User: The target is a CAP domain-containing protein from Hymenobacter: MKFLPLLVLVLFSTLTQASAPALTATRAAWTDVRATSTLLQQLNSYRRRSGLPPLVLSETACRAARLQAAYNLTHHTHGHYHPQYATPRERLMAVGHHFEKASGFVSYGFENCVRFRGMRAKDLRSIEEQILRAYQQSPKHNAALLDPNPTKVGIATLYDGDELQNSIVFCI
The starting antibody Fv, numbered sequentially along each chain, is: VH: EVQLQQSGTVLARPGASVKMSCEASGYNLTSSKMHWVKQRPGQGLEWIGAIDLSDGRTSYIQKFKGKAKLTAVTSTTSVYMELSSLTNEDSAVYYCTLYVYELDGLYWGQGTLVTVSA VL: EIVLTQSPVTLSVTPGDSVSLSCRASRDVHVFLHWFQQTSHESPRLLIKYISELDSGIPSRFSGSGSGTDFTLSINSVETEDFGMYFCQQTLGSAYTFGGGTKLEIK

Computed backbone of the complex, before any changes:
């Protein structure tokens, strides 16, 4: 039985150093949809290497993740605070998520959040790997990635031209 | 690509029921919900409800609880909407629509016209 | 049951004019506010998602703004293909709603 603390902070104050220009190699521009797909694949590869089953993308969990990531981006803040929906479970309930029955009653939902600042559009080429690495390098966030209880995941990654906010919601 | 094909025009009498279909094809839809939207002639759009293609769970706006019933056959990605106790107010075009998160694309069926006349 | 109120009901303009369409929600819908266009008897087209994100293939003359309960769709230099109906939609929670629509018509 595991609840992650509500306070999951990843502080990235990044220098603007993306290096090589990526624009000439990419026909498909970065979008939050492509970021979700790429992150899901990378997360599930990481979980598989750790002996865990893959997580299934949930549309309602993605909306819950977007609720938090959008709040954080709009207010230029980070973490799990939301004035109306204080917890990932409340955000899942707000978007109409249906919780599957789970053994042990531990699967309400928990969340990883990360903020990157000083991001130029060309820096987004590898952003999914950077997001995953940032979580892996933080023991609390890494524990969330590798938690065996969730079966579903929601992902939102938002960018305003300078700041990028990611939220990953783990649930059943 | 992703396509939503709806069943044909329905003519019905007041008090009857009608069942219409929407079949989705062209992509893996395991994370998608099929939504239904009503539009009376010259009127705006009304959201009716949705059905989750993975498990068949439904949601409805209050006005359509007990009026509309959504069911799905996930092996064929076919969704059905049954409207009961028809009145003239039910005469409308009914659209099915589905958002595919992985493609960031919203897809609409061509609509099913239902005409209820005494 | 979140009510969306659109104004004006009808907006008459000449091609080349710039316009703004309003949508007011009965409660905070956060980012879950979207805009649709219906220019023919066919199904609606998504224009703007999540307040301000242009859907793929939508011309840059369209833009969305707002927060909380007050939202605006802007069309910079209306083109002849833009005349038709515009609807806002909220997708907070499990029950969605549409606004009543704004008709954009040629003067």
């Amino acid at each position: 039985m595991k609840f992650l603390p509500l306070l999951v902070l990843v502080l990235f104050s990044t220098l603007t150093q993306a290096s090589a220009p990526a624009l000439t190699a990419t026909r498909a521009a970065w979008t939050d949809v492509r970021a979700t797909s790429t992150l899901l694949q990378q997360l599930n590869s990481y979980r598989r290497r750790s002996g865990l089953p893959p997580l299934v993308l949930s549309e309602t969990a993605c909306r819950a993740a977007r609720l938090q990531a959008a709040y954080n981006l709009t207010h230029h803040t980070h973490g799990h605070y939301h004035p109306q929906y204080a917890t990932p479970r409340e955000r899942l309930m707000a978007v109409g998520h249906h919780f599957e029955k789970a053994s042990g009653f531990v699967s309400y939902g928990f969340e990883n959040c990360v903020r990157f600042r000083g991001m130029r559009a060309k820096d987004l080429r590898s952003i999914e790997e950077q997001i995953l690495r940032a979580y892996q390098q933080s023991p609390k966030h890494n524990a969330a990635l590798l938690d065996p209880n969730p079966t579903k995941v929601g992902i939102a990654t938002l960018y305003d031209g300078d700041e990028l906010q990611n939220s990953i919601v783990f649930c059943i | 690509e992703v396509q939503l094909q709806q069943s044909g025009t329905v003519l019905a009498r007041p008090g009857a029921s009608v069942k219409m279909s929407c079949e989705a094809s062209g992509y893996n839809l395991t994370s998608s919900k099929m939504h239904w939207v009503k539009q009376r002639p010259g009127q705006g759009l009304e959201w009716i409800g949705a059905i989750d293609l993975s498990d068949g769970r439904t949601s409805y706006i209050q006005k359509f609880k007990g009026k509309a019933k959504l069911t799905a056959v996930t092996s064929t990605t076919s969704v059905y909407m049954e409207l009961s106790s028809l009145t003239n107010e039910d005469s409308a075009v009914y659209y099915c629509t589905l958002y595919v998160y992985e493609l960031d694309g919203l897809y609409w069926g061509q609509g099913t016209l239902v005409t209820v006349s005494a | 049951e979140i009510v969306l109120t659109q104004s004006p009901v009808t907006l008459s303009v000449t091609p080349g004019d710039s316009v703004s369409l309003s949508c007011r929600a009965s409660r905070d819908v956060h980012v879950f506010l979207h805009w649709f266009q219906q220019t023919s008897h066919e199904s609606p087209r998504l224009l703007i998602k999540y307040i301000s994100e242009l859907d793929s293939g939508i011309p840059s003359r369209f833009s969305g703004s707002g927060s909380g309960t007050d939202f605006t769709l802007s069309i910079n230099s209306v083109e002849t293909e833009d005349f038709g109906m515009y609807f806002c939609q909220q997708t907070l929670g499990s029950a969605y709603t549409f606004g009543g629509g704004t008709k954009l018509e040629i003067k």

Expert: All structures and outcomes here are computed predictions of interface quality, with no experiment behind them.

User: What happens with light H30N, G93Q and S94N?

Expert: This variant ranks worse, with no reliable placement on the target. In the parent, His30 in CDR-L1 rests against target Leu67, Gln84 and Tyr85, hydrogen-bonding to Gln84. In CDR-L3, Gly93's backbone bonds to target Arg63 and Ala94, while Ser94 only grazes the surface. No single change can be blamed.

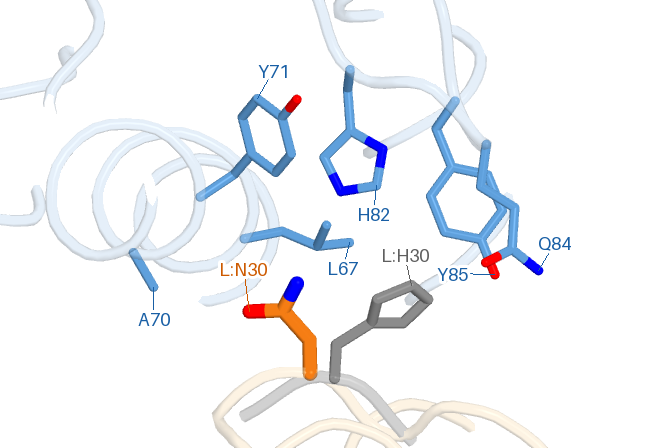
Light H30N overlaid on the parent's pose near target Leu67, Gln84 and Tyr85, with the old side chain gray, the new orange and target residues blue. Dashes in these pictures mark polar contacts in a single prediction; the text goes by what most predictions agree on, which may be fewer bonds.

User: And heavy Y101W with L103F, in CDR-H3?

Expert: The pair is expected to hurt. Tyr101 lies against target Thr36, Leu57 and Cys62 and hydrogen-bonds to Ile155's backbone. Tryptophan, lacking that hydroxyl, loses the bond and meets Glu59, Cys62 and Arg63 instead. Neither residue at heavy 103 makes lasting contact.

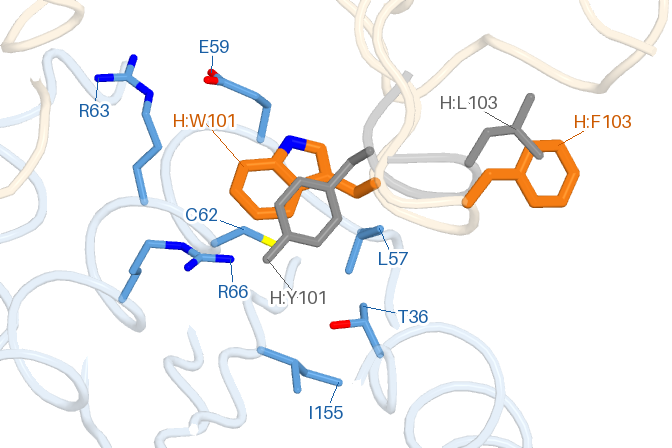
Heavy Y101W and L103F, with target Leu57, Cys62 and Arg63.

User: What about light T91P and L92A?

Expert: Predicted binding is far worse, and the pose becomes uncertain. The parent's Thr91 hydrogen-bonds to target Arg63 through its backbone, and Leu92 brushes Tyr85 and Ala94. Proline might distort this stretch of CDR-L3, though it isn't tested alone.

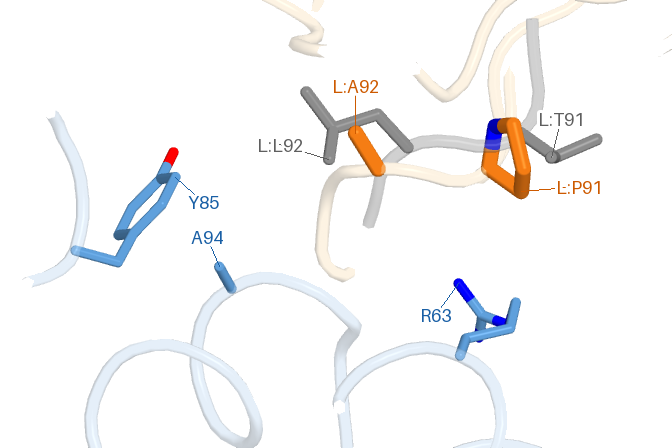
Light T91P and L92A, with target Arg63, Tyr85 and Ala94.

User: Heavy D104K with light F32Y?

Expert: By the model, this is far less likely to bind, and no dependable pose emerges. Heavy Asp104 contacts target Val33, while light Phe32 nestles against Arg63, Leu67 and Val95. A positive charge near target arginines, or a hydroxyl among greasy neighbors, could be responsible.

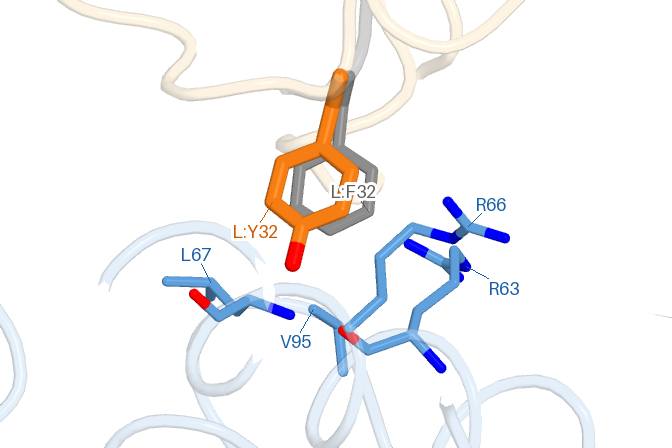
Light F32Y overlaid on the parent's pose near target Arg63, Leu67 and Val95.

User: How do heavy S31L and light G93V fare?

Expert: They rank far worse, leaving the docking unresolved. Ser31 in CDR-H1 only skims target Leu57. Branched valine might disturb the backbone bonds of light Gly93, but the two effects can't be separated.

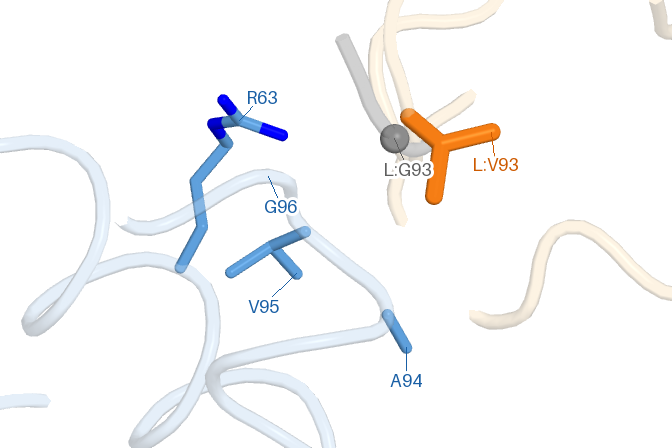
Light G93V overlaid on the parent's pose near target Arg63 and Ala94.

User: Suppose we combine heavy R57K with light D28G and Y50T?

Expert: That is expected to hurt greatly, and no convincing pose remains. Arg57 in CDR-H2 hydrogen-bonds to target His98, light Asp28 grazes Gln84, and Tyr50 in CDR-L2 leans on Arg66. Shorter side chains may fall short of these partners.

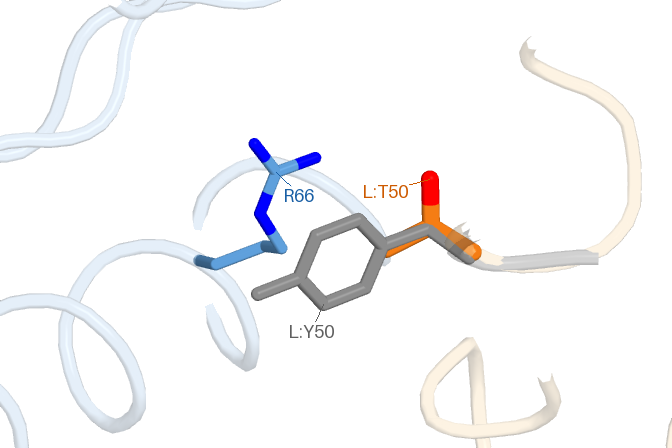
Light Y50T overlaid on the parent's pose near target Arg66.

User: Light S52L alone?

Expert: It ranks about level with the parent, which stays. Neither serine nor leucine at this CDR-L2 position touches the target consistently.

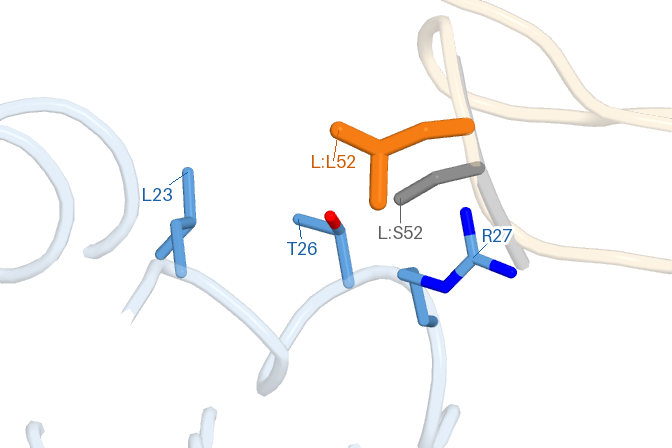
Light S52L, with target Leu23, Thr26 and Arg27.

User: What about light V31Y, Y50D and L92D?

Expert: The variant is predicted to bind far worse and can't be placed reliably. The parent's Val31 fits against target Arg66 and Ala70, where tyrosine may be too large. Aspartate might seem to suit Arg66, but Y50D removes the ring lying against it. L92D adds charge near Tyr85 and Ala94.

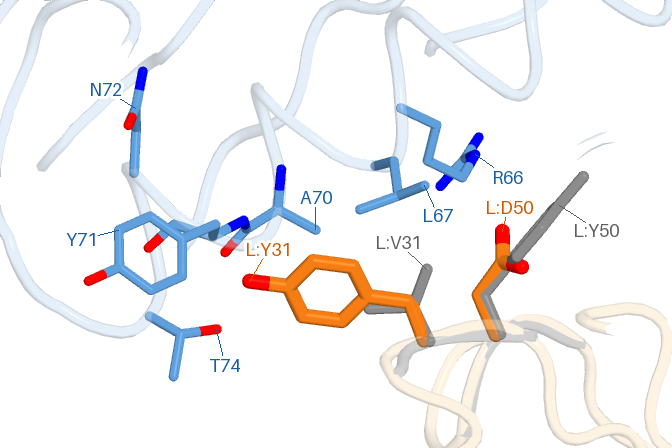
Light V31Y and Y50D overlaid on the parent's pose near target Arg66 and Ala70.

User: And light F32L with G93S?

Expert: Again the ranking is far worse, with no trustworthy pose. Leucine lacks Phe32's flat face against target Arg63 and Leu67, which may matter, though serine could also unsettle CDR-L3.

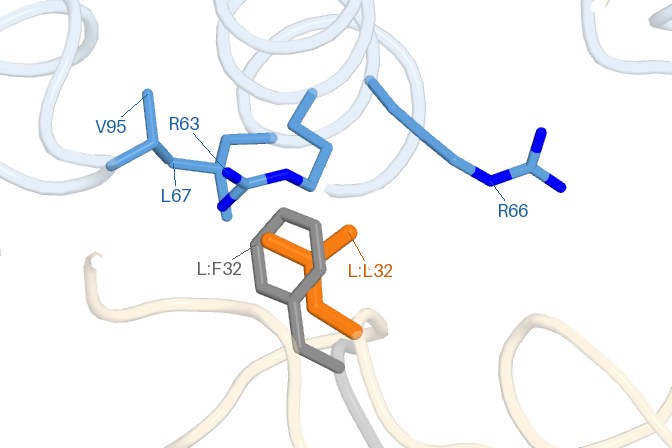
Light F32L, with target Arg63, Leu67 and Val95.

User: What does heavy Y101T do?

Expert: It is expected to help, and this variant becomes the parent. Threonine gives up the bond to target Ile155 and sits against Leu57 and Glu59. As the pose shifts, heavy Tyr99 reaches Glu59, heavy Glu102 reaches Leu57, and heavy Lys33 eases away from like-charged Arg63. A smaller residue seems to let CDR-H3 settle better.

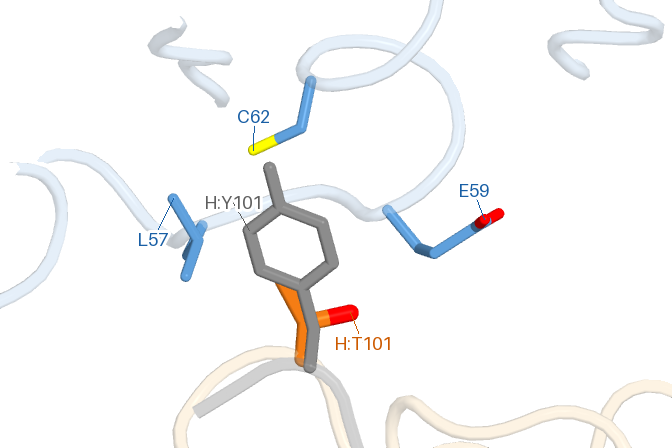
Heavy Y101T near target Leu57, Glu59 and Cys62, with the old binder overlaid on the new pose.

User: Light D28G and Y50Q?

Expert: The model makes binding far less likely and finds no firm pose. Asp28's contact with target Gln84 is marginal, so losing Tyr50's ring against Arg66 is the more plausible cause, though unproven.

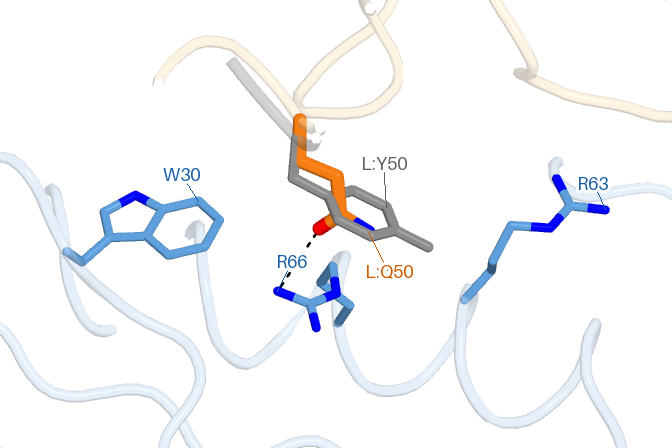
Light Y50Q, with target Trp30, Arg63 and Arg66.

User: How about light G93K?

Expert: Predicted binding is essentially unchanged, so the parent stays. Lysine touches target Val95 in place of the backbone bond to Ala94. In the shifted pose, light Asp28 bonds to Gln84 and light Leu92 to Arg63, but light Glu53 loses its salt bridge to Arg66. Glycine is therefore not essential in this parent.

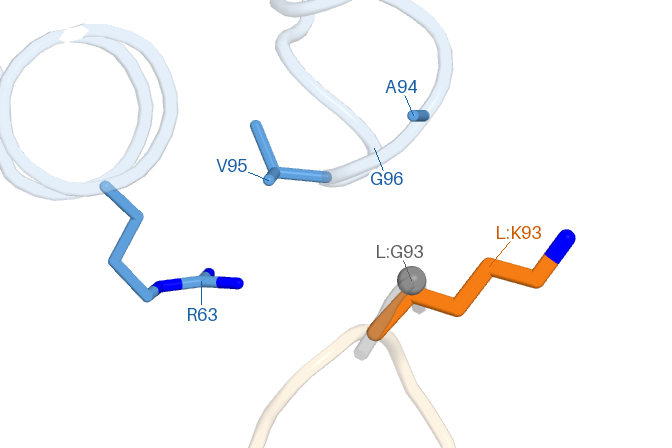
Light G93K, with target Arg63, Ala94 and Val95.

User: And light L92F?

Expert: It ranks about the same and isn't kept. Phenylalanine presses on target Tyr85 and Ala94, which leucine only brushes, but light Gly93 loses its bond to Ala94. Gains and losses appear to cancel.

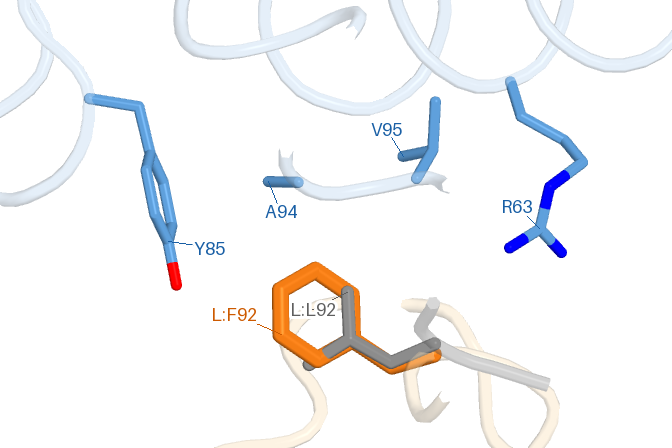
Light L92F, with target Tyr85 and Ala94.

User: What about light H30Q with S52L?

Expert: This variant is predicted to bind better and becomes the parent. Like histidine, Gln30 lies against target Leu67 and Tyr85, but its amide hydrogen-bonds to His82 and Gln84 rather than Gln84 and Tyr85. Leu52 meets Ala29 and Trp30, where serine touches Ala28. S52L alone is neutral in the starting design, but it makes contacts here, so either change may contribute.

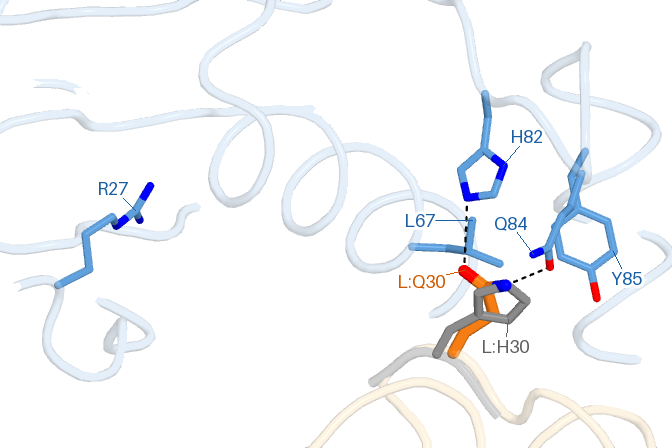
Light H30Q, with target Leu67, His82, Gln84 and Tyr85.

User: Light S94N and Y96W?

Expert: Together they rank better, and both carry forward. Where serine only grazes target Gly96, Asn94 hydrogen-bonds to its backbone and to Arg63. Trp96 drops tyrosine's bond to Arg63 and makes no lasting contact, but the backbones of light Leu92 and Gly93 now engage that arginine. This network plausibly explains the gain, and S94N's earlier setback may reflect the changes accompanying it.

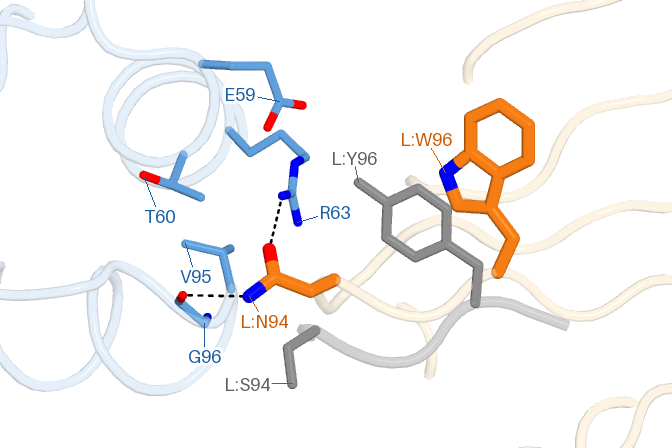
Light S94N and Y96W, with target Arg63 and Gly96.

User: What does light V31A do?

Expert: It is expected to hurt badly. Valine rests on target Arg66 and Ala70, whereas alanine touches only Trp30. Heavy Thr101 also loses Leu57, and light Asp28 its bond to Gln84. Valine's two methyl groups apparently help seat the wider interface.

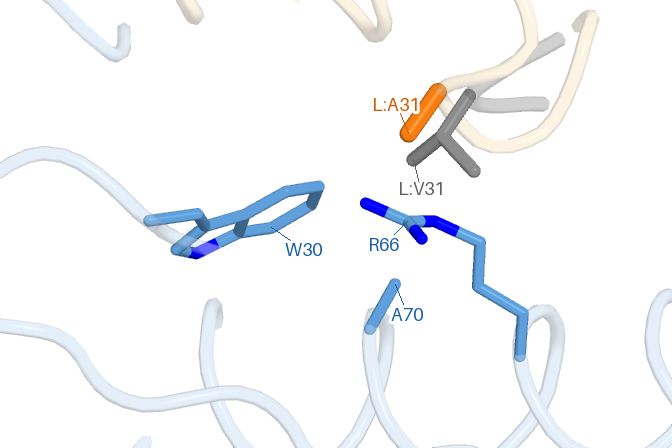
Light V31A, with target Trp30, Arg66 and Ala70.

User: And heavy Y27N and L103I with light L52Y?

Expert: By the model, this variant is more likely to bind, and all three changes are kept. Heavy Asn27 gives up a faint contact with target Ser37, and heavy Ile103 skims Arg34 instead of Val33. Light Tyr52 lies against Ala29 and Trp30, replacing leucine's contacts with Leu23 and Ala29. Heavy Ser31 and light Glu53 gain bonds to the backbones of target Leu57 and Asp32, respectively. Which change matters is unclear.

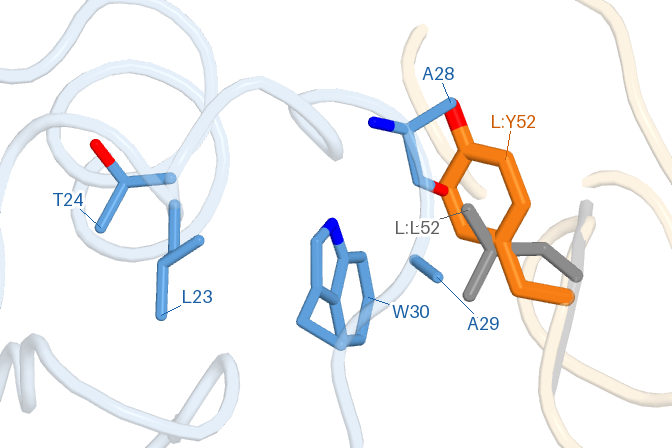
Light L52Y, with target Ala29 and Trp30.

User: Which design comes out best overall?

Expert: That last variant, which ranks far better than the start and has a confidently predicted interface. It carries heavy Y27N, Y101T and L103I, and light H30Q, S52Y, S94N and Y96W.

Its sequence is: VH: EVQLQQSGTVLARPGASVKMSCEASGNNLTSSKMHWVKQRPGQGLEWIGAIDLSDGRTSYIQKFKGKAKLTAVTSTTSVYMELSSLTNEDSAVYYCTLYVTEIDGLYWGQGTLVTVSA VL: EIVLTQSPVTLSVTPGDSVSLSCRASRDVQVFLHWFQQTSHESPRLLIKYIYELDSGIPSRFSGSGSGTDFTLSINSVETEDFGMYFCQQTLGNAWTFGGGTKLEIK

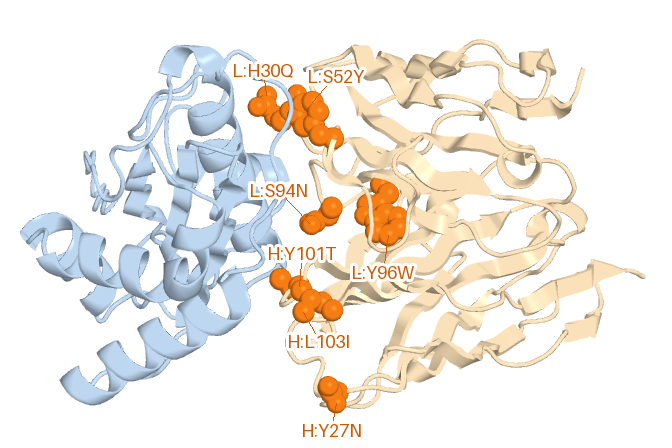
The final complex, with the target pale blue, the binder pale orange and side chains differing from the start as orange spheres.

User: What does this target want from a binder?

Expert: The predictions favor a grip on the target helix bearing Arg63, Arg66 and Leu67. Arg63 takes hydrogen bonds from the backbone of light 91 to 93 and from light Asn94. Beside it, they favor a compact hydrophobic valine at light 31 and aromatic rings at light 32 and 50, although those rings are only replaced alongside other changes.

Around that core, the favored design has glutamine at light 30 for target His82 and Gln84, tyrosine at light 52 for Trp30, and small threonine at heavy 101 for Leu57 and Glu59. Salt bridges join heavy Lys33, Arg57 and Asp104 to target Glu59, Glu100 and Arg66, respectively.

The clearest thing to avoid is shrinking light Val31. Proline at light 91, tryptophan at heavy 101 and lysine at heavy 104 are also suspect, though only from combined changes. Extra bulk at light 92 or 93 brings no predicted gain.